# Shaping a nanobody against MerP

The target is a putative bacterial MerP.

Target sequence: MKILSILLIFWLGMGEGDKDIQKTEIKTSAVCDHCKERLDKALKEVEGLKYAFLDLKTFNLKVKYDAEIISLDEIRTLVSKIGYDADDVPANPASYDKLDGCCKKGAH

Starting nanobody sequence: QVQLQESGGGLVQAGGSLRLSCAASGSISDVISTGWYRQAPGKQRELVAAISVLGKIYYANSVKGRFTISRDNAANTVYLQMNSLKPEDTAVYYCNVLILGEDGLIERYWGQGTQVTVSS

A model of the two together, with the target as the first chain:
């Protein structure tokens, strides 16, 4: 059945996943412009992370990413290692301790 | 404060193998993530392989099954084993690392580039 073979090859080609683009928001403990600058610097050019924007009204990090390259849990872990909570992932304690005082919980 | 040392490039016949290394040294608390990129003459730099912060591995379709990325956390070194090399793999290869320093700064470092030339 030539049509079935063509469809399988076509389906497999489409399934090779050039992109698996996901959009979501991550609740963070980042609260100020200094936090935003630190996040922007650390997340710049992260493999698979197409867009990251901290909303200073909600403290949510809006992200667009290629799930073939990087998972949401990995983005949460990156935010934690930068020094902020990321949904249910608590901030890495050593990273949090090195934040400027304005970036720590309770400062605002 | 952090230095990268790339090695392992060179000239090889098609079908041959090379192993690239990228060693990070200095005031390092953690190598958070790493990747290998390449740039052929007249082309844009492209991501070849990456290890993300939780160990998720990515390969570009053009190198799947031929290249293997790995890391040695004790030595802060990342590797790219390149097997079954083709003339199309000819490029300058760059390592990229995201580093948490002992000073608490998070900084991205790029290697200086290592030429890989595959003769037909």
């Amino acid at each position: 059945m030539k049509i079935l073979s063509i469809l399988l090859i076509f389906w497999l080609g489409m399934g090779e996943g050039d992109k698996d683009i996901q959009k979501t928001e991550i609740k963070t403990s980042a609260v100020c412009d200094h936090c935003k600058e630190r996040l922007d610097k650390a997340l710049k050019e992260v493999e698979g992370l197409k867009y990251a924007f901290l909303d200073l009204k909600t403290f949510n990090l809006k992200v667009k990413y290629d799930a073939e390259i990087i998972s949401l849990d990995e983005i949460r872990t990156l935010v934690s290692k930068i020094g902020y909570d990321a949904d249910d992932v608590p901030a890495n304690p050593a990273s949090y301790d090195k934040l400027d005082g304005c970036c720590k919980k309770g400062a605002h | 404060q952090v230095q990268l040392q790339e090695s392992g490039g060179g000239l090889v016949q098609a079908g041959g193998s090379l192993r690239l290394s990228c060693a990070a040294s200095g005031s390092i608390s953690d190598v958070i993530s790493t990747g290998w990129y390449r740039q052929a003459p007249g082309k844009q730099r492209e991501l070849v392989a990456a290890i993300s912060v939780l160990g998720k591995i990515y390969y570009a379709n053009s190198v799947k099954g031929r290249f293997t990325i790995s890391r040695d956390n004790a030595a802060n070194t990342v590797y790219l084993q390149m097997n079954s090399l083709k003339p199309e793999d000819t490029a300058v290869y760059y390592c990229n690392v995201l580093i948490l320093g002992e000073d608490g700064l998070i900084e991205r470092y790029w290697g200086q580039g290592t030429q890989v030339t595959v003769s037909s």

All structures here are modeled, and every effect on binding is an estimate that has not been tested by experiment.

## CDR3 and the CDR2 loop

Does E107D in the binder's CDR3 leave binding unchanged? Yes, predicted binding is about the same, so the starting design remains the parent sequence. The glutamate only grazes target K41, whereas the shorter aspartate forms a salt bridge with it. Losses elsewhere may offset this: binder L54 gives up its backbone hydrogen bond to target E74, and binder K64 its salt bridge with target E68.

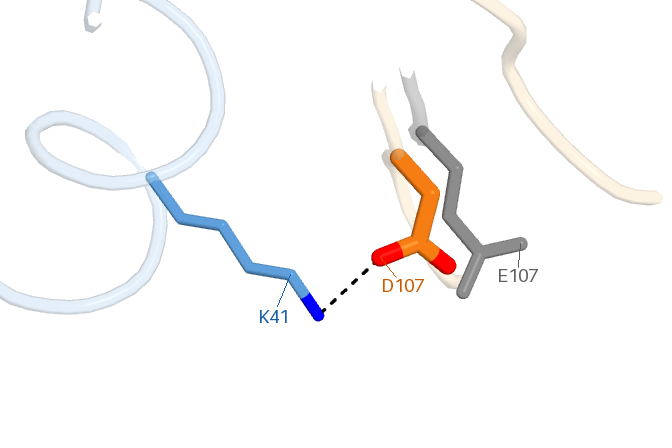
E107D beside target K41, with the old side chain gray, the new one orange and the target blue. Here and below, any dashes link polar atoms that lie close in one sampled model; the discussion ignores those that don't recur across predictions.

Is binding up, down or flat after L54T? Down, the model predicts, and leucine stays. In CDR2 it rests against target D73, E74 and T77. The smaller threonine hydrogen-bonds to E74 but no longer reaches D73, while binder K56 slips off target I69 and I70. Reduced packing is a plausible cause.

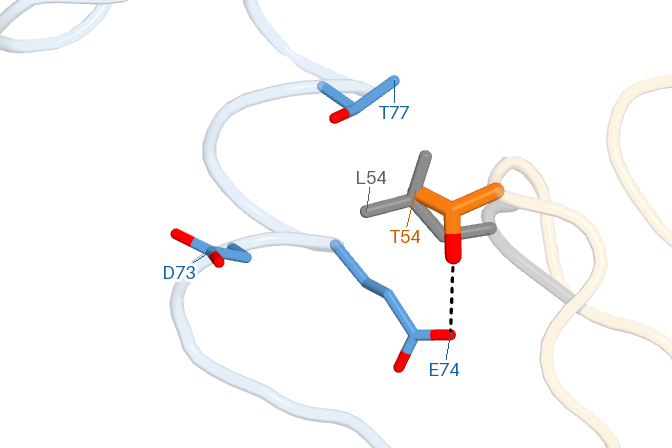
L54T with target D73, E74 and T77.

Would you expect A50R/K56H/L98W to help this binder engage the target? No, it should hinder engagement severely, and it is dropped. In CDR2, R50 trades alanine's contact with target E47 for a hydrogen bond to the backbone of target I69, and H56 replaces much of lysine's packing with bonds to the target backbone. In CDR3, the bulky W98 reaches target V46, E47 and I70. The binder shifts and its D30 loses a salt bridge with target K81, perhaps through crowding, though no single substitution can be blamed.

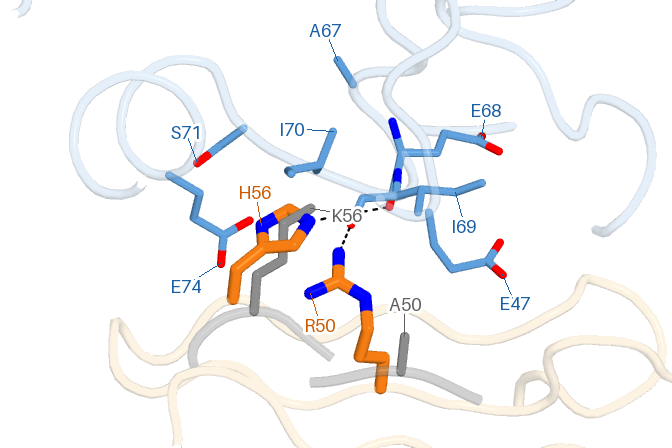
K56H and A50R with target E47, the A67 to S71 loop and E74.

Does E107Y leave binding unchanged? No, predicted binding goes up, and this variant becomes the parent sequence. The tyrosine makes no lasting contact with the target, and binder I106 even loses touch with target I82. The contacts do not explain the gain.

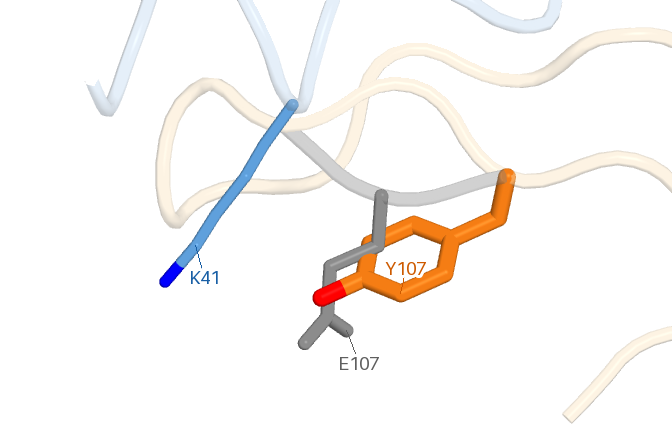
E107Y near target K41.

Up, down or flat: where does binding go after V53I? Flat, by prediction, so valine stays. Both side chains lie against target E74, T77, L78 and K81, and isoleucine's extra carbon finds no new partner on that helix. Binder I32 loses contact with target K81 at no evident net cost.

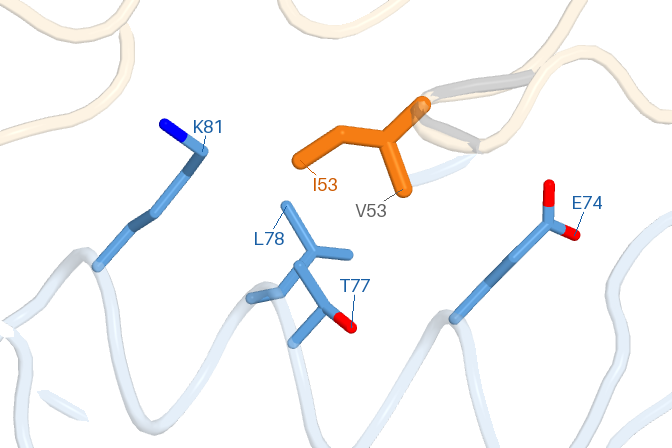
V53I against target E74, T77, L78 and K81.

Would you expect S52H/L100E/E102Q to help? No, engagement should suffer greatly, and the parent sequence stands. Binder H52 keeps serine's hydrogen bond to the backbone of target I69 and adds packing against target E47, I70 and E74. In CDR3, E100 turns a packing contact with target K81 into a salt bridge, and Q102 gains a backbone hydrogen bond to target K98. Yet binder N61, L98 and D103 lose their contacts with target D18, E45 and R38, respectively. The local gains may come at the expense of the wider fit.

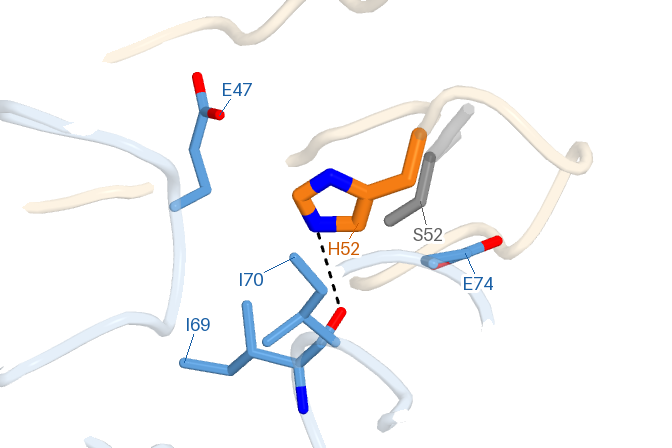
S52H among target E47, I69, I70 and E74.

## CDR3 and the target helices

Does G55Y/G104W/R108L leave binding unchanged? No, predicted binding falls sharply, and the variant is set aside. Binder Y55, like the glycine before it, only skims target E74, while W104 reaches target R38, A94, S95 and K98. Binder L108 still leans on target E45 but lacks arginine's hydrogen bond there and its salt bridges with target E45 and E47. Glycine permits backbone shapes that large residues resist, so loop strain may contribute along with the lost polar contacts.

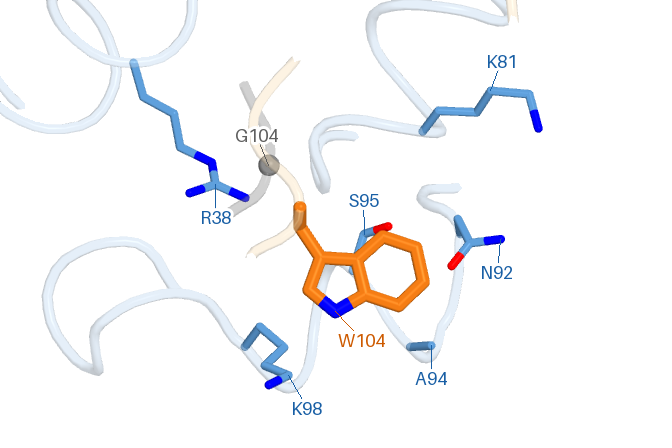
G104W with target R38, A94, S95 and K98.

Is binding up, down or flat after L105E/I106F/R108K? Up, the model predicts, and all three substitutions join E107Y in the parent sequence. Where binder L105 only brushes the helix, E105 forms salt bridges with target R38 and K41. Binder I106 rests on target A42 alone, but the larger F106 also reaches L78, K81 and I82, spanning a largely nonpolar patch between two helices. Binder K108 keeps the packing and the hydrogen bond to the backbone of target E45, without arginine's salt bridges. Matched charges and fuller packing probably account for the gain, though the substitutions are not tested separately.

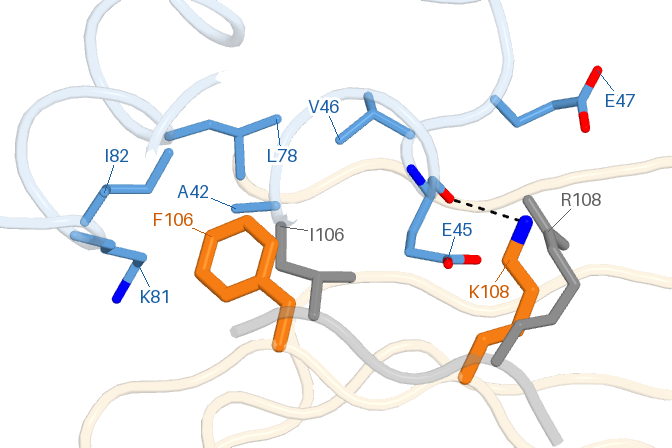
I106F and R108K with target A42, E45, E47, L78, K81 and I82.

Would you expect L100I to help the binder engage? No, modeled engagement seems unaffected, and leucine is kept. Isoleucine settles against target K81, which leucine only grazes in this parent sequence, but that small addition appears to count for little.

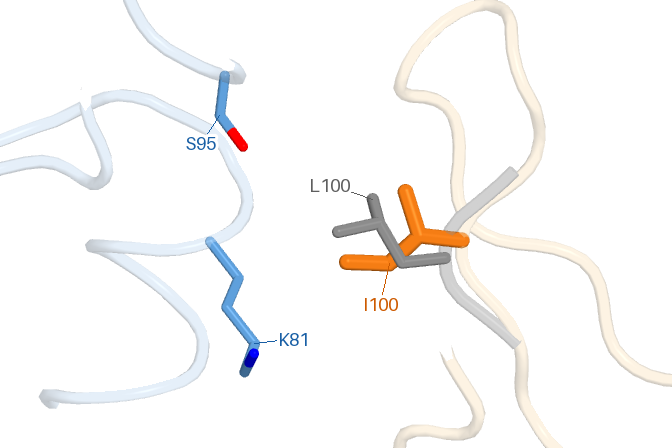
L100I near target K81 and S95.

Does S52G/Y58W/F106H leave binding unchanged? No, predicted binding goes down, and the variant is dropped. Binder G52 loses the hydrogen bond to the backbone of target I69, while W58 covers target E68 and I69 as tyrosine does. Binder H106 keeps target A42 and I82 but lets go of L78 and K81, and the binder shifts. A smaller, more polar ring may suit this patch less well, although the other substitutions could share the blame.

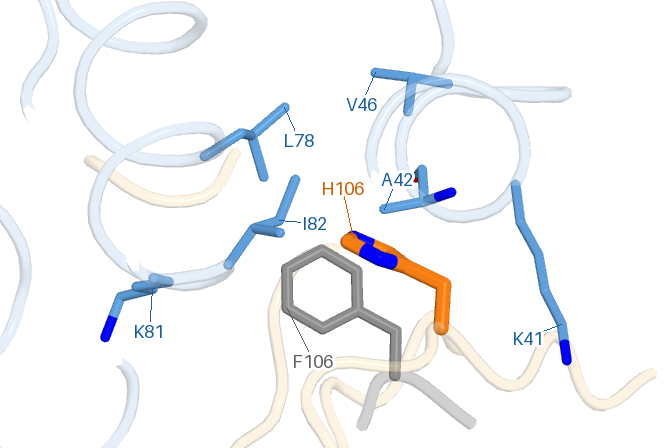
F106H with target A42, L78, K81 and I82.

Up, down or flat after S52D/G55T/F106L? Far down, by prediction, so the parent sequence stays. The model cannot place this variant reliably, which leaves no new contacts to interpret. On chemical grounds, an aspartate at binder position 52 could be repelled by target E74, threonine could constrain the CDR2 loop, and leucine offers less surface than phenylalanine.

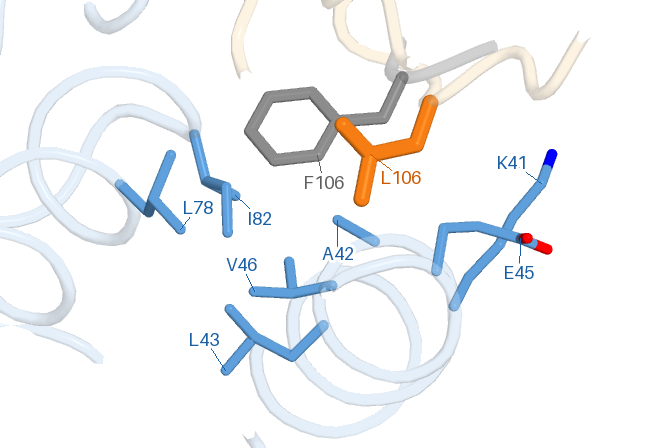
F106L, with the variant laid onto the earlier design's pose, near target A42, V46, L78 and I82.

Would you expect D30A/G101E/F106D to help? No, it should hinder engagement badly, and it is not kept. Again the binder has no trustworthy placement. Alanine cannot make the salt bridge that binder D30 forms with target K81, and D106 puts a charge where the ring meets target A42, L78 and I82. Either could be costly, as could replacing the flexible binder G101, which has only a glancing contact with target K98.

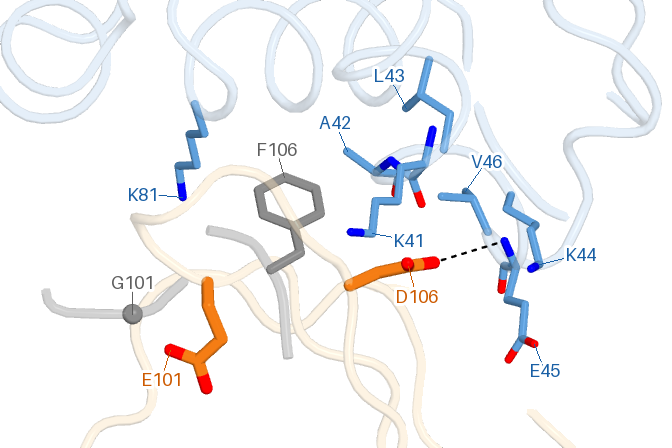
F106D and G101E with target K41 through V46 and K81.

## Across the three CDRs

Does S33T in CDR1 leave binding unchanged? Yes, it is essentially unchanged in the model, and serine stays. Neither side chain holds a contact with the target. Binder S52 switches its hydrogen bond from the backbone of target I69 to target E74, apparently an even trade.

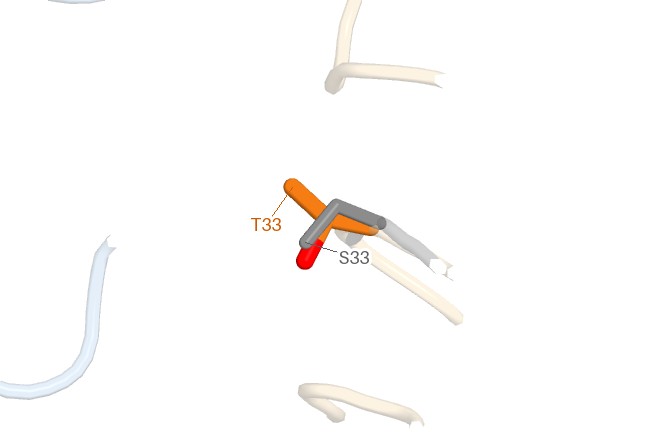
S33T, with no target residue close enough to be drawn.

Is binding up, down or flat after E102P? The prediction is flat, and glutamate remains. The hydrogen bond to target K98 comes from the binder's backbone and survives with proline, which suggests that the acidic side chain adds little here.

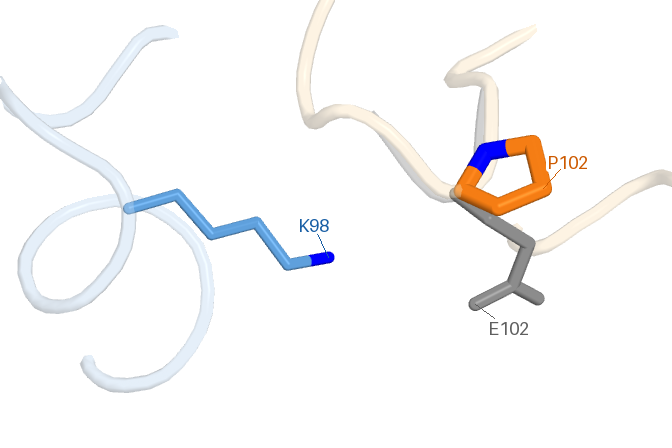
E102P beside target K98.

Would you expect D30E/S52G/K56G to help this binder engage? No, modeled engagement seems about the same, and the parent sequence is retained. Binder E30 preserves the salt bridge with target K81. Binder G52 loses its hydrogen bond to target I69, and G56 gives up lysine's contacts with target A67 through I70 and nearly all contact with E74. The contacts do not explain why this costs so little. Still, tolerance of S52G here points toward the other substitutions in S52G/Y58W/F106H.

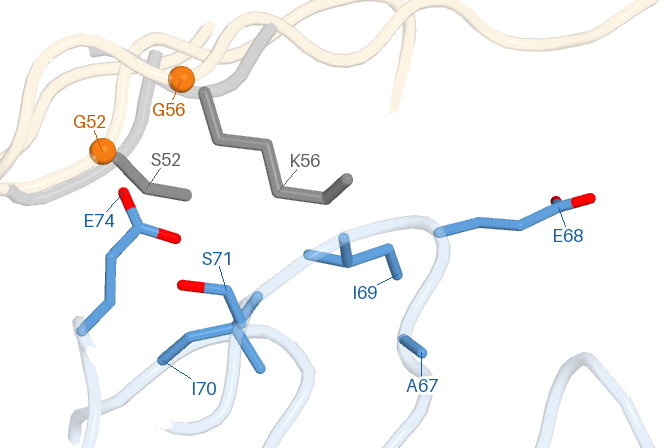
K56G and S52G with the target's A67 to S71 loop and E74.

Does S52D/L54Y/E105N leave binding unchanged? No, predicted binding drops steeply, and the variant is rejected. The binder sits in a different orientation, with its D52 bonded to target T77 and its Y54 against target T77, S80 and V89 instead of D73 and E74. Neutral binder N105 loses the salt bridges with target R38 and K41. Removing that attraction while adding an acid near the target's acidic patch may undo the earlier arrangement.

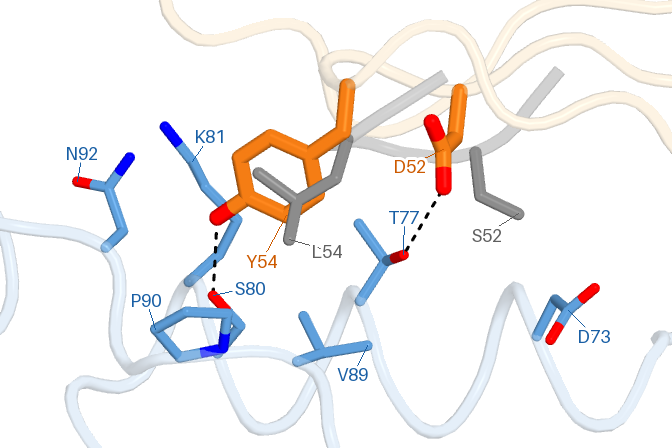
L54Y and S52D, with the old binder laid onto the new pose, near target D73, T77, S80 and V89.

## The whole interface

The best design carries L105E/I106F/E107Y/R108K. It is predicted to bind far better than the starting nanobody, and its interface is modeled with confidence.

Final sequence: QVQLQESGGGLVQAGGSLRLSCAASGSISDVISTGWYRQAPGKQRELVAAISVLGKIYYANSVKGRFTISRDNAANTVYLQMNSLKPEDTAVYYCNVLILGEDGEFYKYWGQGTQVTVSS

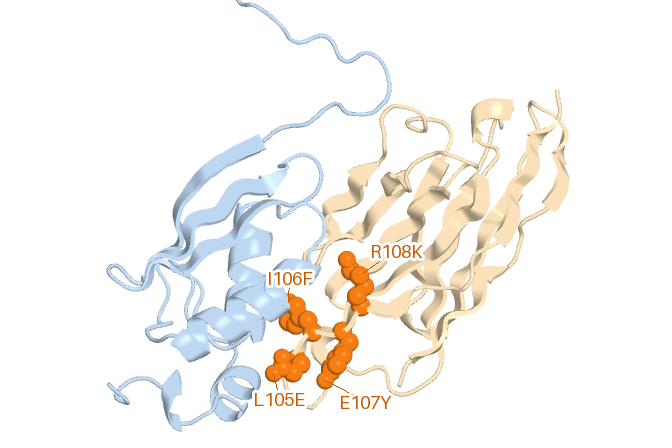
The final complex, with the target pale blue, the binder pale orange and the side chains that differ from the start as orange spheres.

So what does this target want from a binder? In CDR3, the predictions favor an acid at 105 facing target R38 and K41, a large nonpolar ring at 106 over target A42, L78, K81 and I82, and a long hydrogen-bond donor at 108 beside target E45. The evidence supports these as a set. Tyrosine at 107 is favored on its own, for reasons the contacts do not reveal.

In CDR2, the favored design lays aliphatic side chains at 53 and 54 along the target helix from D73 to K81, with valine or isoleucine at 53 and leucine rather than threonine at 54. It also keeps an aromatic ring at 58 on target E68 and I69, an acid at binder position 30 paired with target K81, and framework Y37 and L47 against target E47. Binder positions 33, 100 and 102 tolerate the single substitutions tried, and K56 appears dispensable in at least one combination.

The predictions disfavor variants with a smaller or more polar residue at 106, aspartate or histidine at 52, or larger residues in place of the binder's glycines at 55, 101 and 104, although each of these warnings comes from combined substitutions. They also give little reward to a new salt bridge when established contacts are lost across the rest of the interface.